Scientist: Here is the target, the regulatory protein GemA from Thermodesulfobacteriota, possibly a single domain of it: MDRNAMLAKIHIGRKTMGWDEDAYRDVLRGRYGVDSAAKLKPADLADMCAYLAGQGVSFKPAAKAKEKARWYAIPDRTPHCQQKRYIAALWRALGWKASGLDTRCKKQFGVDKFLWLHDQDKLQILAKDLHNRCKKRGIDPTPC
And here is the starting binder, a nanobody, numbered sequentially along the chain shown: EVQLVESGGGLVQAGGSLRLSCVASGIISDDDVMAWYRQPPGNERDWVATIYGSRKVYADSVKGRFTVSRDNAKNTLYLQMNSLEPEDTATYYCWDSDRDIWGQGTLVTVSS

The predicted pose of the binder on its target:
Amino acid sequence: MDRNAMLAKIHIGRKTMGWDEDAYRDVLRGRYGVDSAAKLKPADLADMCAYLAGQGVSFKPAAKAKEKARWYAIPDRTPHCQQKRYIAALWRALGWKASGLDTRCKKQFGVDKFLWLHDQDKLQILAKDLHNRCKKRGIDPTPC
Amino acid sequence: EVQLVESGGGLVQAGGSLRLSCVASGIISDDDVMAWYRQPPGNERDWVATIYGSRKVYADSVKGRFTVSRDNAKNTLYLQMNSLEPEDTATYYCWDSDRDIWGQGTLVTVSS
């Protein structure tokens, strides 16, 4: 298991349990004898994740469901859905946060939400711009 | 260090015309997406027009009356405003995608 993935789960669990910093450090001291997650060995990280799951903490995709919405899961019935999926894929490939796509559409075309952008000429401008940015950075811009 | 400076605003009668300019430091490429916005008195900033290479798009309220253009040799974005109406009264701003900044604005007042 990737260390960063286990640390992310522990962070989710800490927030879910409502632990402040002192409570969190007390758990680390009590279970593992350390005062920082940075000192947890891989086995202790895995045990901490299992402990939180046993306490009812879900590492469920509520964040992944929100991330899917943030990455513009684009329903088949959405106008221009394939073009929008292409644009979203380019945006993601550039390493930019999904929320930034709404901000870009607002600044570039005055449209508050990317999913509300229906004008074909605006969509083509956005797609071409992002395609060119991917090419300049050596990122493969082909969606398929 | 990068600046956008709008100019060409003023008082004009309804039915008149104005040409706005936006001079941008360092813009020499058609690959840059640029836009015009306007902020009517007491209102939010509204999108007006966007240009990218040869592609131009306009807000419905200005389509057919306004034309956006660019002169790369002068690093200048233009907005030609014709058949002006009192509802076009606003401070006009330009925006540049590479710089992600706004200019200071130029006021256009259209009297009836």
């Amino acid at each position: 298991m990737d260390r960063n993935a286990m640390l992310a789960k522990i962070h989710i669990g800490r927030k879910t349990m409502g632990w402040d910093e002192d409570a969190y450090r007390d758990v680390l001291r009590g279970r593992y004898g350390v005062d920082s997650a940075a000192k947890l060995k891989p086995a202790d990280l895995a045990d901490m994740c299992a402990y939180l799951a046993g306490q009812g903490v879900s590492f469920k995709p509520a964040a992944k469901a929100k991330e899917k919405a943030r990455w513009y899961a684009i329903p088949d019935r959405t106008p221009h859905c394939q073009q929008k999926r292409y644009i979203a894929a380019l945006w993601r490939a550039l390493g930019w946060k999904a929320s930034g796509l709404d901000t870009r559409c607002k600044k570039q075309f005055g449209v508050d939400k990317f999913l509300w952008l229906h004008d074909q000429d605006k969509l083509q401008i956005l797609a071409k711009d992002l395609h060119n940015r991917c090419k300049k950075r050596g990122i493969d811009p082909t969606p398929c | 260090e990068v600046q956008l400076v709008e100019s060409g605003g003023g008082l004009v009668q309804a039915g008149g015309s104005l040409r706005l300019s936006c001079v941008a430091s360092g813009i020499i490429s058609d690959d840059d997406v640029m836009a015009w916005y306007r902020q009517p008195p007491g209102n939010e900033r509204d999108w007006v027009a966007t240009i990218y290479g040869s592609r131009k798009v306009y807000a419905d309220s200005v389509k057919g009356r306004f034309t956006v253009s660019r002169d790369n040799a002068k690093n200048t974005l233009y907005l030609q405003m014709n058949s002006l109406e009192p509802e076009d009264t606003a401070t006009y701003y330009c925006w540049d995608s590479d710089r992600d900044i706004w200019g200071q604005g130029t006021l256009v007042t259209v009297s009836s």
Which part of the target does the binder sit on?

Colleague: Mostly helical surface: Arg104 to Phe109, then Asp121 to Lys136, with Gly110 in a loop. It is rich in positive charge, with greasy patches at Phe109 and Ile125. The binder brings Asp31 and Val33 from CDR1, Thr50 to Val57 from CDR2, and Trp95, Asp98 and Asp100 from CDR3. Framework residues Tyr37 and Trp47 help hold the 106 to 110 stretch. The poses and the binding effects we discuss are all computed; none has been measured.

Scientist: First design: threonine in place of Val33, and valine in place of Ile101. Val33 packs against the target's Gln108 and Asp129; Ile101 has no steady contact. Is this a stronger binder than the current lead?

Colleague: No, weaker, by prediction. The lead stays as it is. The binder settles in a different pose, where Thr33 hydrogen-bonds to the target's Lys9 and sits against Phe59. Perhaps the polar side chain suits the original spot less well than valine, but the second swap clouds that.

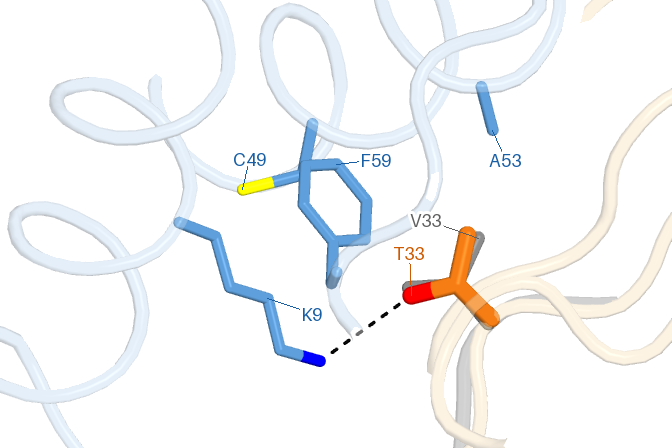
Close-up of threonine in place of Val33, old binder laid onto the new pose, with the old side chain gray, the new one orange, and target residues Lys9, Cys49, Ala53 and Phe59 blue. Dashes in these pictures mark polar contacts in a single prediction; the discussion ignores those that don't recur across predictions.

Scientist: Suppose tryptophan in place of Tyr52 and glutamate in place of Asp100 go in together. Tyr52 lies on Ile125, Lys128 and Asp129 and hydrogen-bonds to Asn132; Asp100 forms a salt bridge with Lys107. What would happen to binding?

Colleague: It would probably weaken, and by a large margin. The lead is unchanged. The model can't place this variant reliably, so there are no new contacts to read. Tryptophan's bulk may be a poor fit beside Ile125, though the pair doesn't say which swap does the harm.

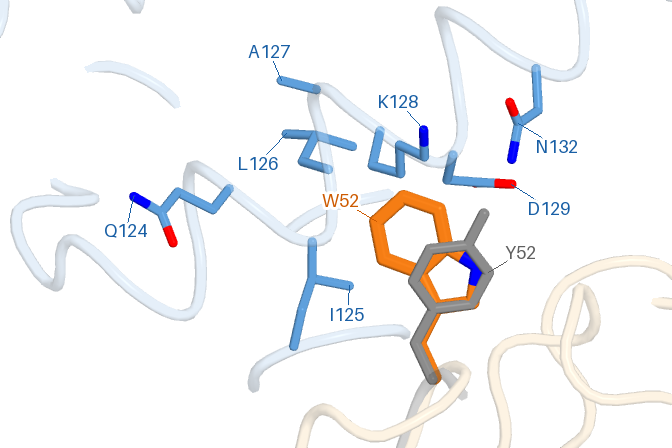
Close-up of tryptophan in place of Tyr52, the variant laid onto the earlier design's pose, with target residues Gln124, Ile125, Leu126, Ala127, Lys128, Asp129 and Asn132.

Scientist: What does isoleucine in place of Val33, with alanine in place of Val57, do to binding? Val33 touches Gln108 and Asp129, and Val57 nestles among Phe109, Asp121, Lys122 and Ile125.

Colleague: It is predicted to weaken binding severely, so neither swap is kept. No dependable pose comes out. Alanine is smaller than valine and would likely fill less of the space by Phe109 and Ile125, but the isoleucine could be at fault too.

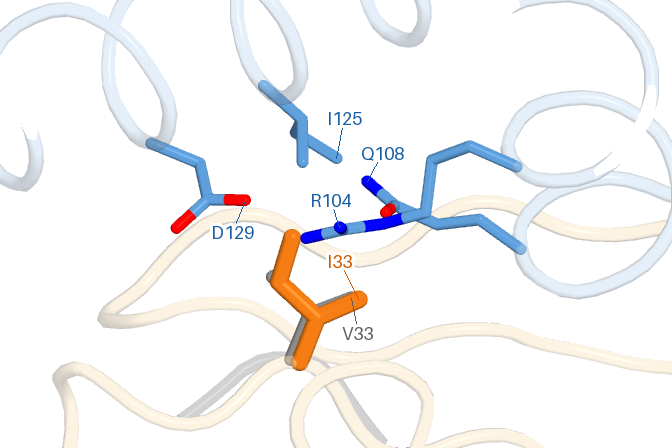
Close-up of isoleucine in place of Val33, the variant laid onto the earlier design's pose, with target residues Arg104, Gln108, Ile125 and Asp129.

Scientist: Characterise the effect of arginine in place of Tyr52 plus proline in place of Arg55. Arg55 hydrogen-bonds to Gln124 and lies along Ile125; Tyr52 has the contacts we covered.

Colleague: Unfavourable: binding is expected to suffer badly, and the lead stands. Again the predicted placement is unreliable. Arginine at 52 would bring positive charge near Lys128, a plausible clash of like charges, though proline at 55 may matter as much.

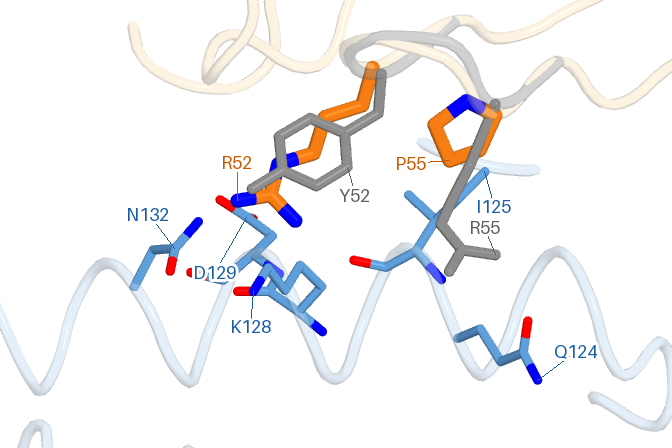
Close-up of arginine in place of Tyr52 and proline in place of Arg55, the variant laid onto the earlier design's pose, with target residues Gln124, Ile125, Lys128, Asp129 and Asn132.

Scientist: Before I put tryptophan in place of Tyr52 on the order sheet again, this time with glutamate in place of Asp98, does it hurt binding? Asp98 pairs with the target's Arg133.

Colleague: Yes, the prediction is that binding suffers heavily, and the lead holds. No trustworthy pose emerges. Glutamate keeps the negative charge, so charge alone doesn't explain the loss. Trp52 has now failed with two different partners, which is suggestive but isolates nothing.

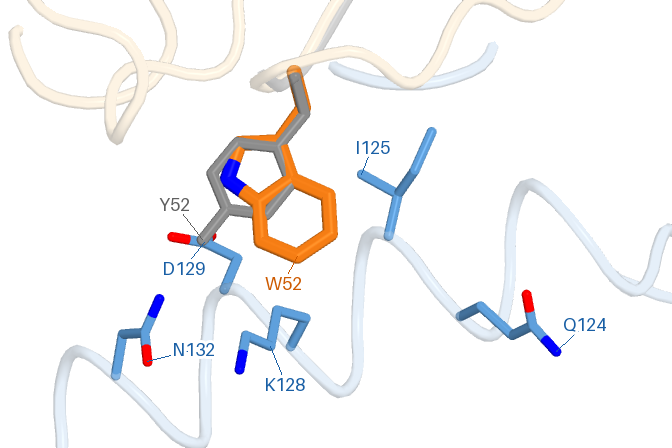
Close-up of tryptophan in place of Tyr52 in the design that also changes Asp98, laid onto the earlier design's pose, with target residues Gln124, Ile125, Lys128, Asp129 and Asn132.

Scientist: Next, valine in place of Arg55 and tyrosine in place of Asp98. That touches the Gln124 and Ile125 contacts at one end and the Arg133 salt bridge at the other. Is it a stronger binder than the current lead?

Colleague: No, much weaker, as modelled, and the lead is kept. The variant has no pose worth reading. Tyrosine carries no negative charge to offer Arg133, which is a likely cost; valine's share of the blame is unknown.

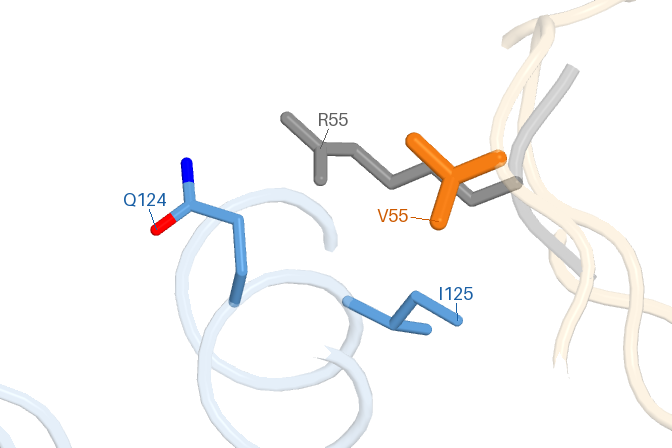
Close-up of valine in place of Arg55, with target residues Gln124 and Ile125.

Scientist: Suppose phenylalanine replaces Tyr52, again with glutamate in place of Asp100. The ring stays, but the hydroxyl goes. What would happen?

Colleague: Binding would probably weaken, so the lead doesn't move. The binder is modelled in a different pose: Phe52 lies among the target's Met1, Met6, Lys9, Ala46 and Cys49, and Glu100 rests by Ser58 and Lys60. Losing the polar group that reached Asn132 may loosen the original placement, but Glu100 could contribute as well.

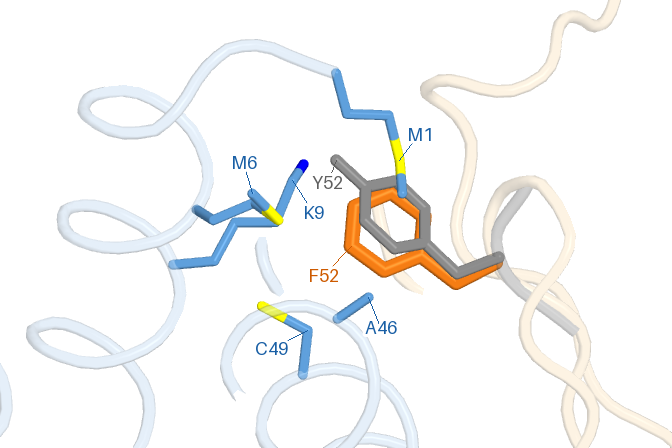
Close-up of phenylalanine in place of Tyr52, old binder laid onto the new pose, with target residues Met1, Met6, Lys9, Ala46 and Cys49.

Scientist: What does glycine in place of Tyr52 do, alongside glutamate in place of Asp98? Those positions hold the Ile125 to Asn132 stretch and Arg133.

Colleague: It is predicted to weaken binding greatly; both swaps are dropped. The pose is too uncertain to interpret. Glycine has no side chain to cover Ile125, a probable loss, although Glu98 is present here too.

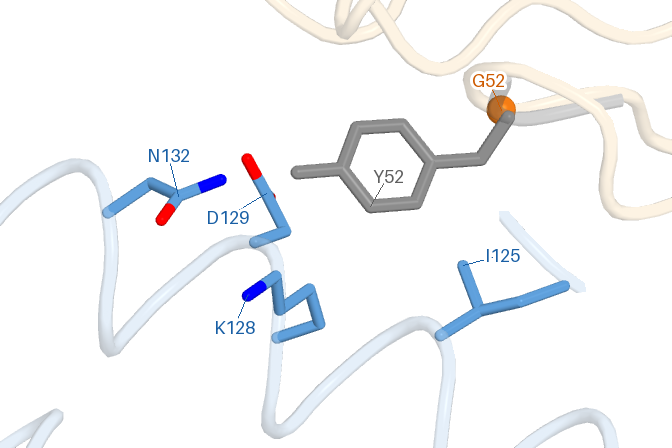
Close-up of glycine in place of Tyr52, the variant laid onto the earlier design's pose, with target residues Ile125, Lys128, Asp129 and Asn132.

Scientist: Now valine in place of Ala35 and leucine in place of Arg55. Ala35 only grazes Lys107 and Gln108, while Arg55 has its hydrogen bond to Gln124 and its contact with Ile125. How would you characterise the effect?

Colleague: Favourable: binding is predicted to improve, and both swaps join the lead. Val35 now presses on Gln108, and Leu55 covers Gln124 and Ile125 without the hydrogen bond. Asp31 gains a hydrogen bond to Asn132 as Tyr52 loses its own. More greasy contact is a reasonable explanation, but the two swaps can't be separated.

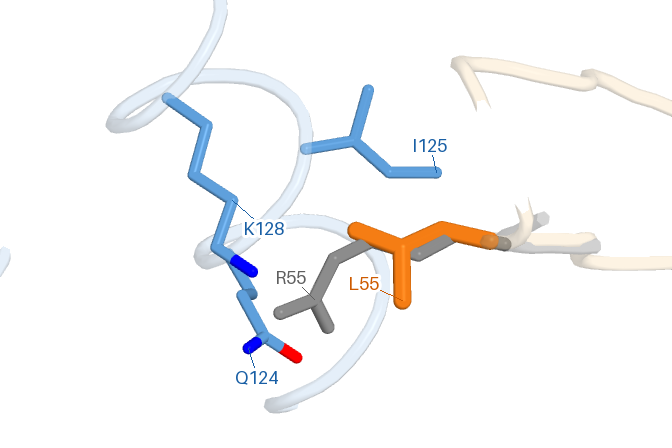
Close-up of leucine in place of Arg55, with target residues Gln124, Ile125 and Lys128.

Scientist: Before I order asparagine in place of Asp31 with proline in place of Thr50: does it hurt binding? Asp31 forms a salt bridge with Lys136 and that hydrogen bond to Asn132. Thr50's side chain hydrogen-bonds to the backbone of Gln108 and touches Phe109.

Colleague: Yes, binding is expected to drop sharply, and the lead is unchanged. The model gives no settled pose. Asparagine has no charge to pair with Lys136, and proline's side chain can't make Thr50's hydrogen bond. Either could be costly.

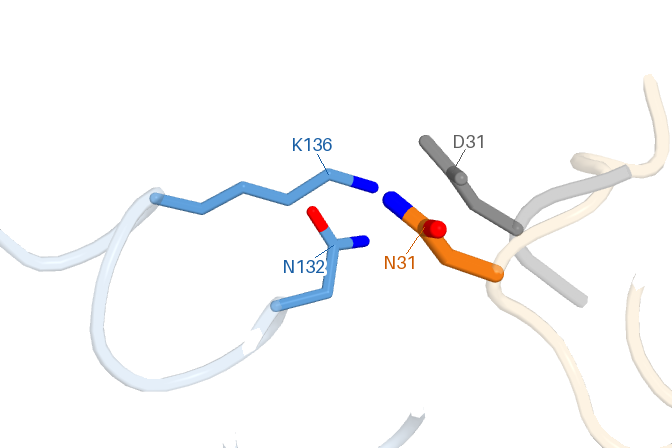
Close-up of asparagine in place of Asp31, the variant laid onto the earlier design's pose, with target residues Asn132 and Lys136.

Scientist: Is tyrosine in place of Thr50, with phenylalanine in place of Trp95, stronger than the current lead? Trp95 lies against Lys107 and Gln108.

Colleague: No, far weaker by prediction, so Thr50 and Trp95 stay. There is no reliable pose here either. Tyrosine is much larger than threonine and may crowd the spot beside Phe109; whether Phe95 adds to the damage can't be told.

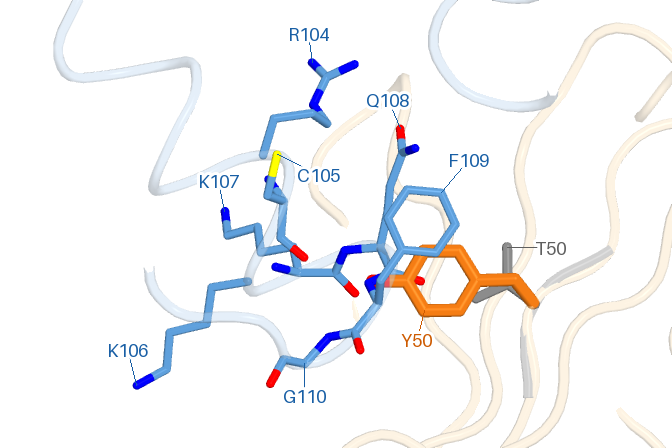
Close-up of tyrosine in place of Thr50, the variant laid onto the earlier design's pose, with target residues Arg104, Cys105, Lys106, Lys107, Gln108, Phe109 and Gly110.

Scientist: Suppose asparagine replaces Asp32 and leucine replaces Tyr52. Asp32 has no steady contact, and Tyr52 now just packs on Ile125, Lys128 and Asp129. What happens?

Colleague: Binding would likely improve, and both swaps are carried forward. Leu52 keeps the same three neighbours, and Asn32 still touches nothing steadily. A greasy side chain suits Ile125, but the contacts hardly change, so they don't really explain the gain.

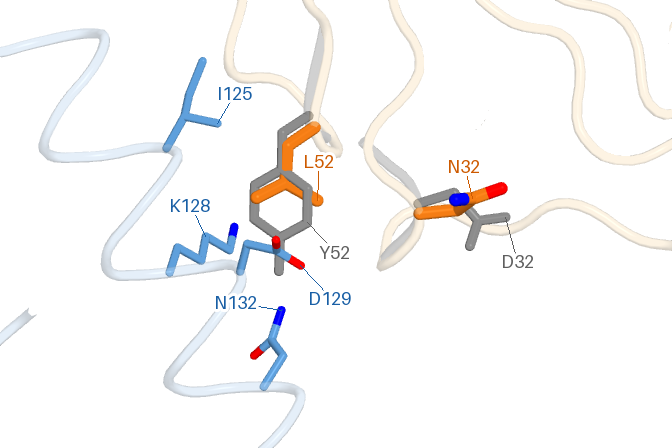
Close-up of leucine in place of Tyr52 and asparagine in place of Asp32, with target residues Ile125, Lys128, Asp129 and Asn132.

Scientist: What does glycine in place of Asp31, plus phenylalanine in place of Asp100, do to binding? That puts the Lys136 and Lys107 salt bridges in play, and the Asn132 hydrogen bond.

Colleague: It is predicted to weaken binding by a wide margin, and the lead keeps both aspartates. The pose shifts: Gly31 is left with only a marginal contact to Lys9, and Phe100 sits on Ser58. The likely reason is that two negative charges are gone from a positively charged surface.

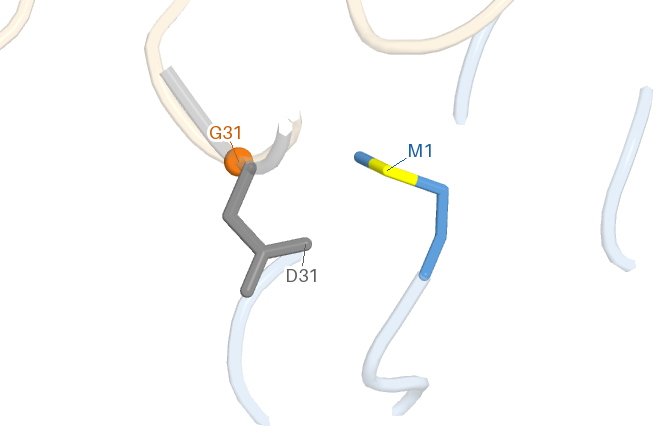
Close-up of glycine in place of Asp31, old binder laid onto the new pose, with target residue Met1.

Scientist: Characterise valine in place of Leu52 together with aspartate in place of Val57. Leu52 covers Ile125, Lys128 and Asp129; Val57 sits among Phe109, Asp121, Lys122 and Ile125.

Colleague: Unfavourable: a large loss of binding is expected, and Leu52 and Val57 remain. The variant can't be placed with confidence. Aspartate would put a negative charge near Asp121 and into greasy surroundings, a plausible cause, though Val52 is not cleared.

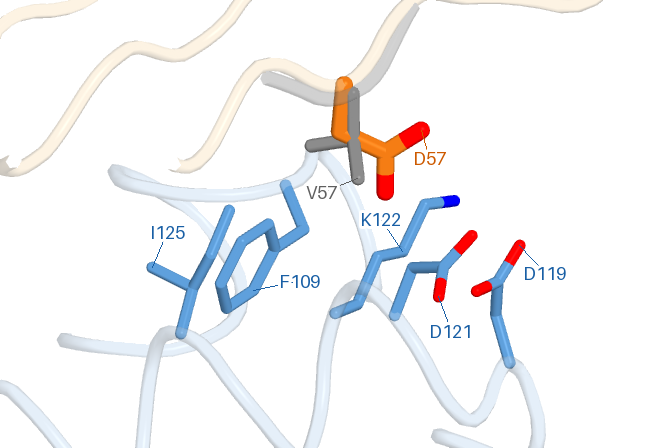
Close-up of aspartate in place of Val57, the variant laid onto the earlier design's pose, with target residues Phe109, Asp119, Asp121, Lys122 and Ile125.

Scientist: Before I order aspartate in place of Ser97 with glutamate in place of Asp100: does it hurt binding? Ser97 makes only slight contact with Arg104, Gln108 and Arg133, and Asp100 pairs with Lys107.

Colleague: No, it is predicted to help, and both swaps are kept. Asp97 forms salt bridges with Arg104 and Arg133 and hydrogen-bonds to Gln108, while its backbone hydrogen-bonds to Arg104. Glu100 now pairs with Arg104 instead of Lys107. There are costs: Asp97 lies near the like-charged Asp129, Asp31 loses its hydrogen bond to Asn132, and Trp95 loses Gln108. Added negative charge beside two arginines probably outweighs them, though the swaps came as a pair.

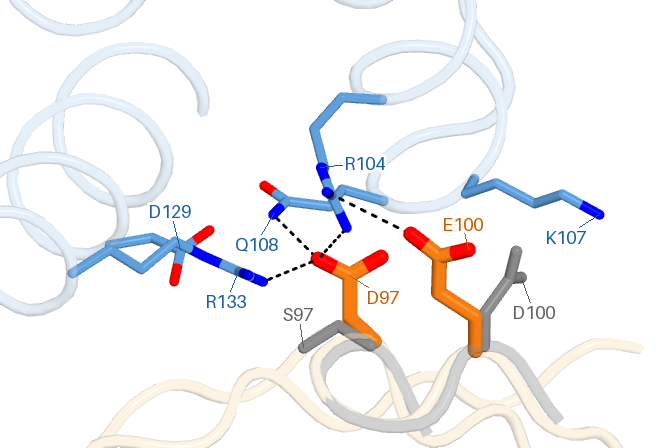
Close-up of aspartate in place of Ser97 and glutamate in place of Asp100, with target residues Arg104, Lys107, Gln108, Asp129 and Arg133.

Scientist: So where does the lead end up?

Colleague: This design is the overall best, predicted to bind far better than the start, with a confident modelled interface. It carries Asn32, Val35, Leu52, Leu55, Asp97 and Glu100: EVQLVESGGGLVQAGGSLRLSCVASGIISDDNVMVWYRQPPGNERDWVATILGSLKVYADSVKGRFTVSRDNAKNTLYLQMNSLEPEDTATYYCWDDDREIWGQGTLVTVSS

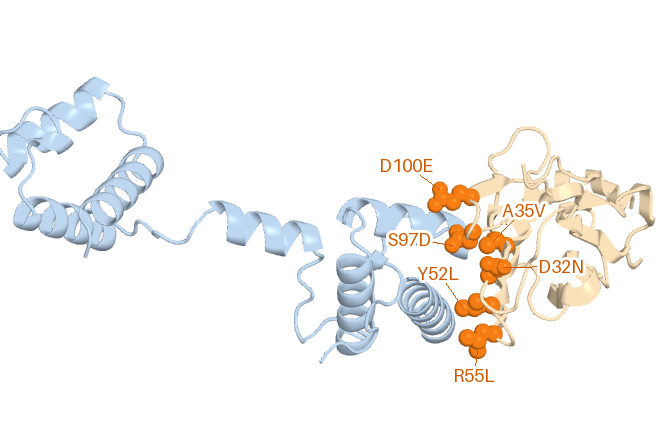
The whole final complex, target pale blue and binder pale orange, with the side chains that differ from the start as orange spheres.

Scientist: What does this target want from a binder?

Colleague: The predictions favor three things. First, a greasy CDR2 face over Phe109 and Ile125: leucine at 52 and 55, valine at 57. At 52, tryptophan, phenylalanine, arginine, glycine and valine all sit in losing designs, as do proline and valine at 55, and alanine and aspartate at 57.

Second, negative charge facing the basic residues: Asp31 towards Lys136, Asp97 towards Arg104 and Arg133, Asp98 towards Arg133 and Lys136. Position 100 depends on context: glutamate is in two losing designs with a changed residue 52, yet in the winning pair with Asp97. Avoid dropping the charge at 31, and be wary even of glutamate at 98.

Third, a snug centre: Val33 by Gln108 and Asp129, Thr50 holding the backbone of Gln108, and Trp95 against Lys107. Framework Tyr37 and Trp47 also hold that stretch and were never varied. Every design changed two residues at once, so these are leanings about positions, not verdicts on single swaps.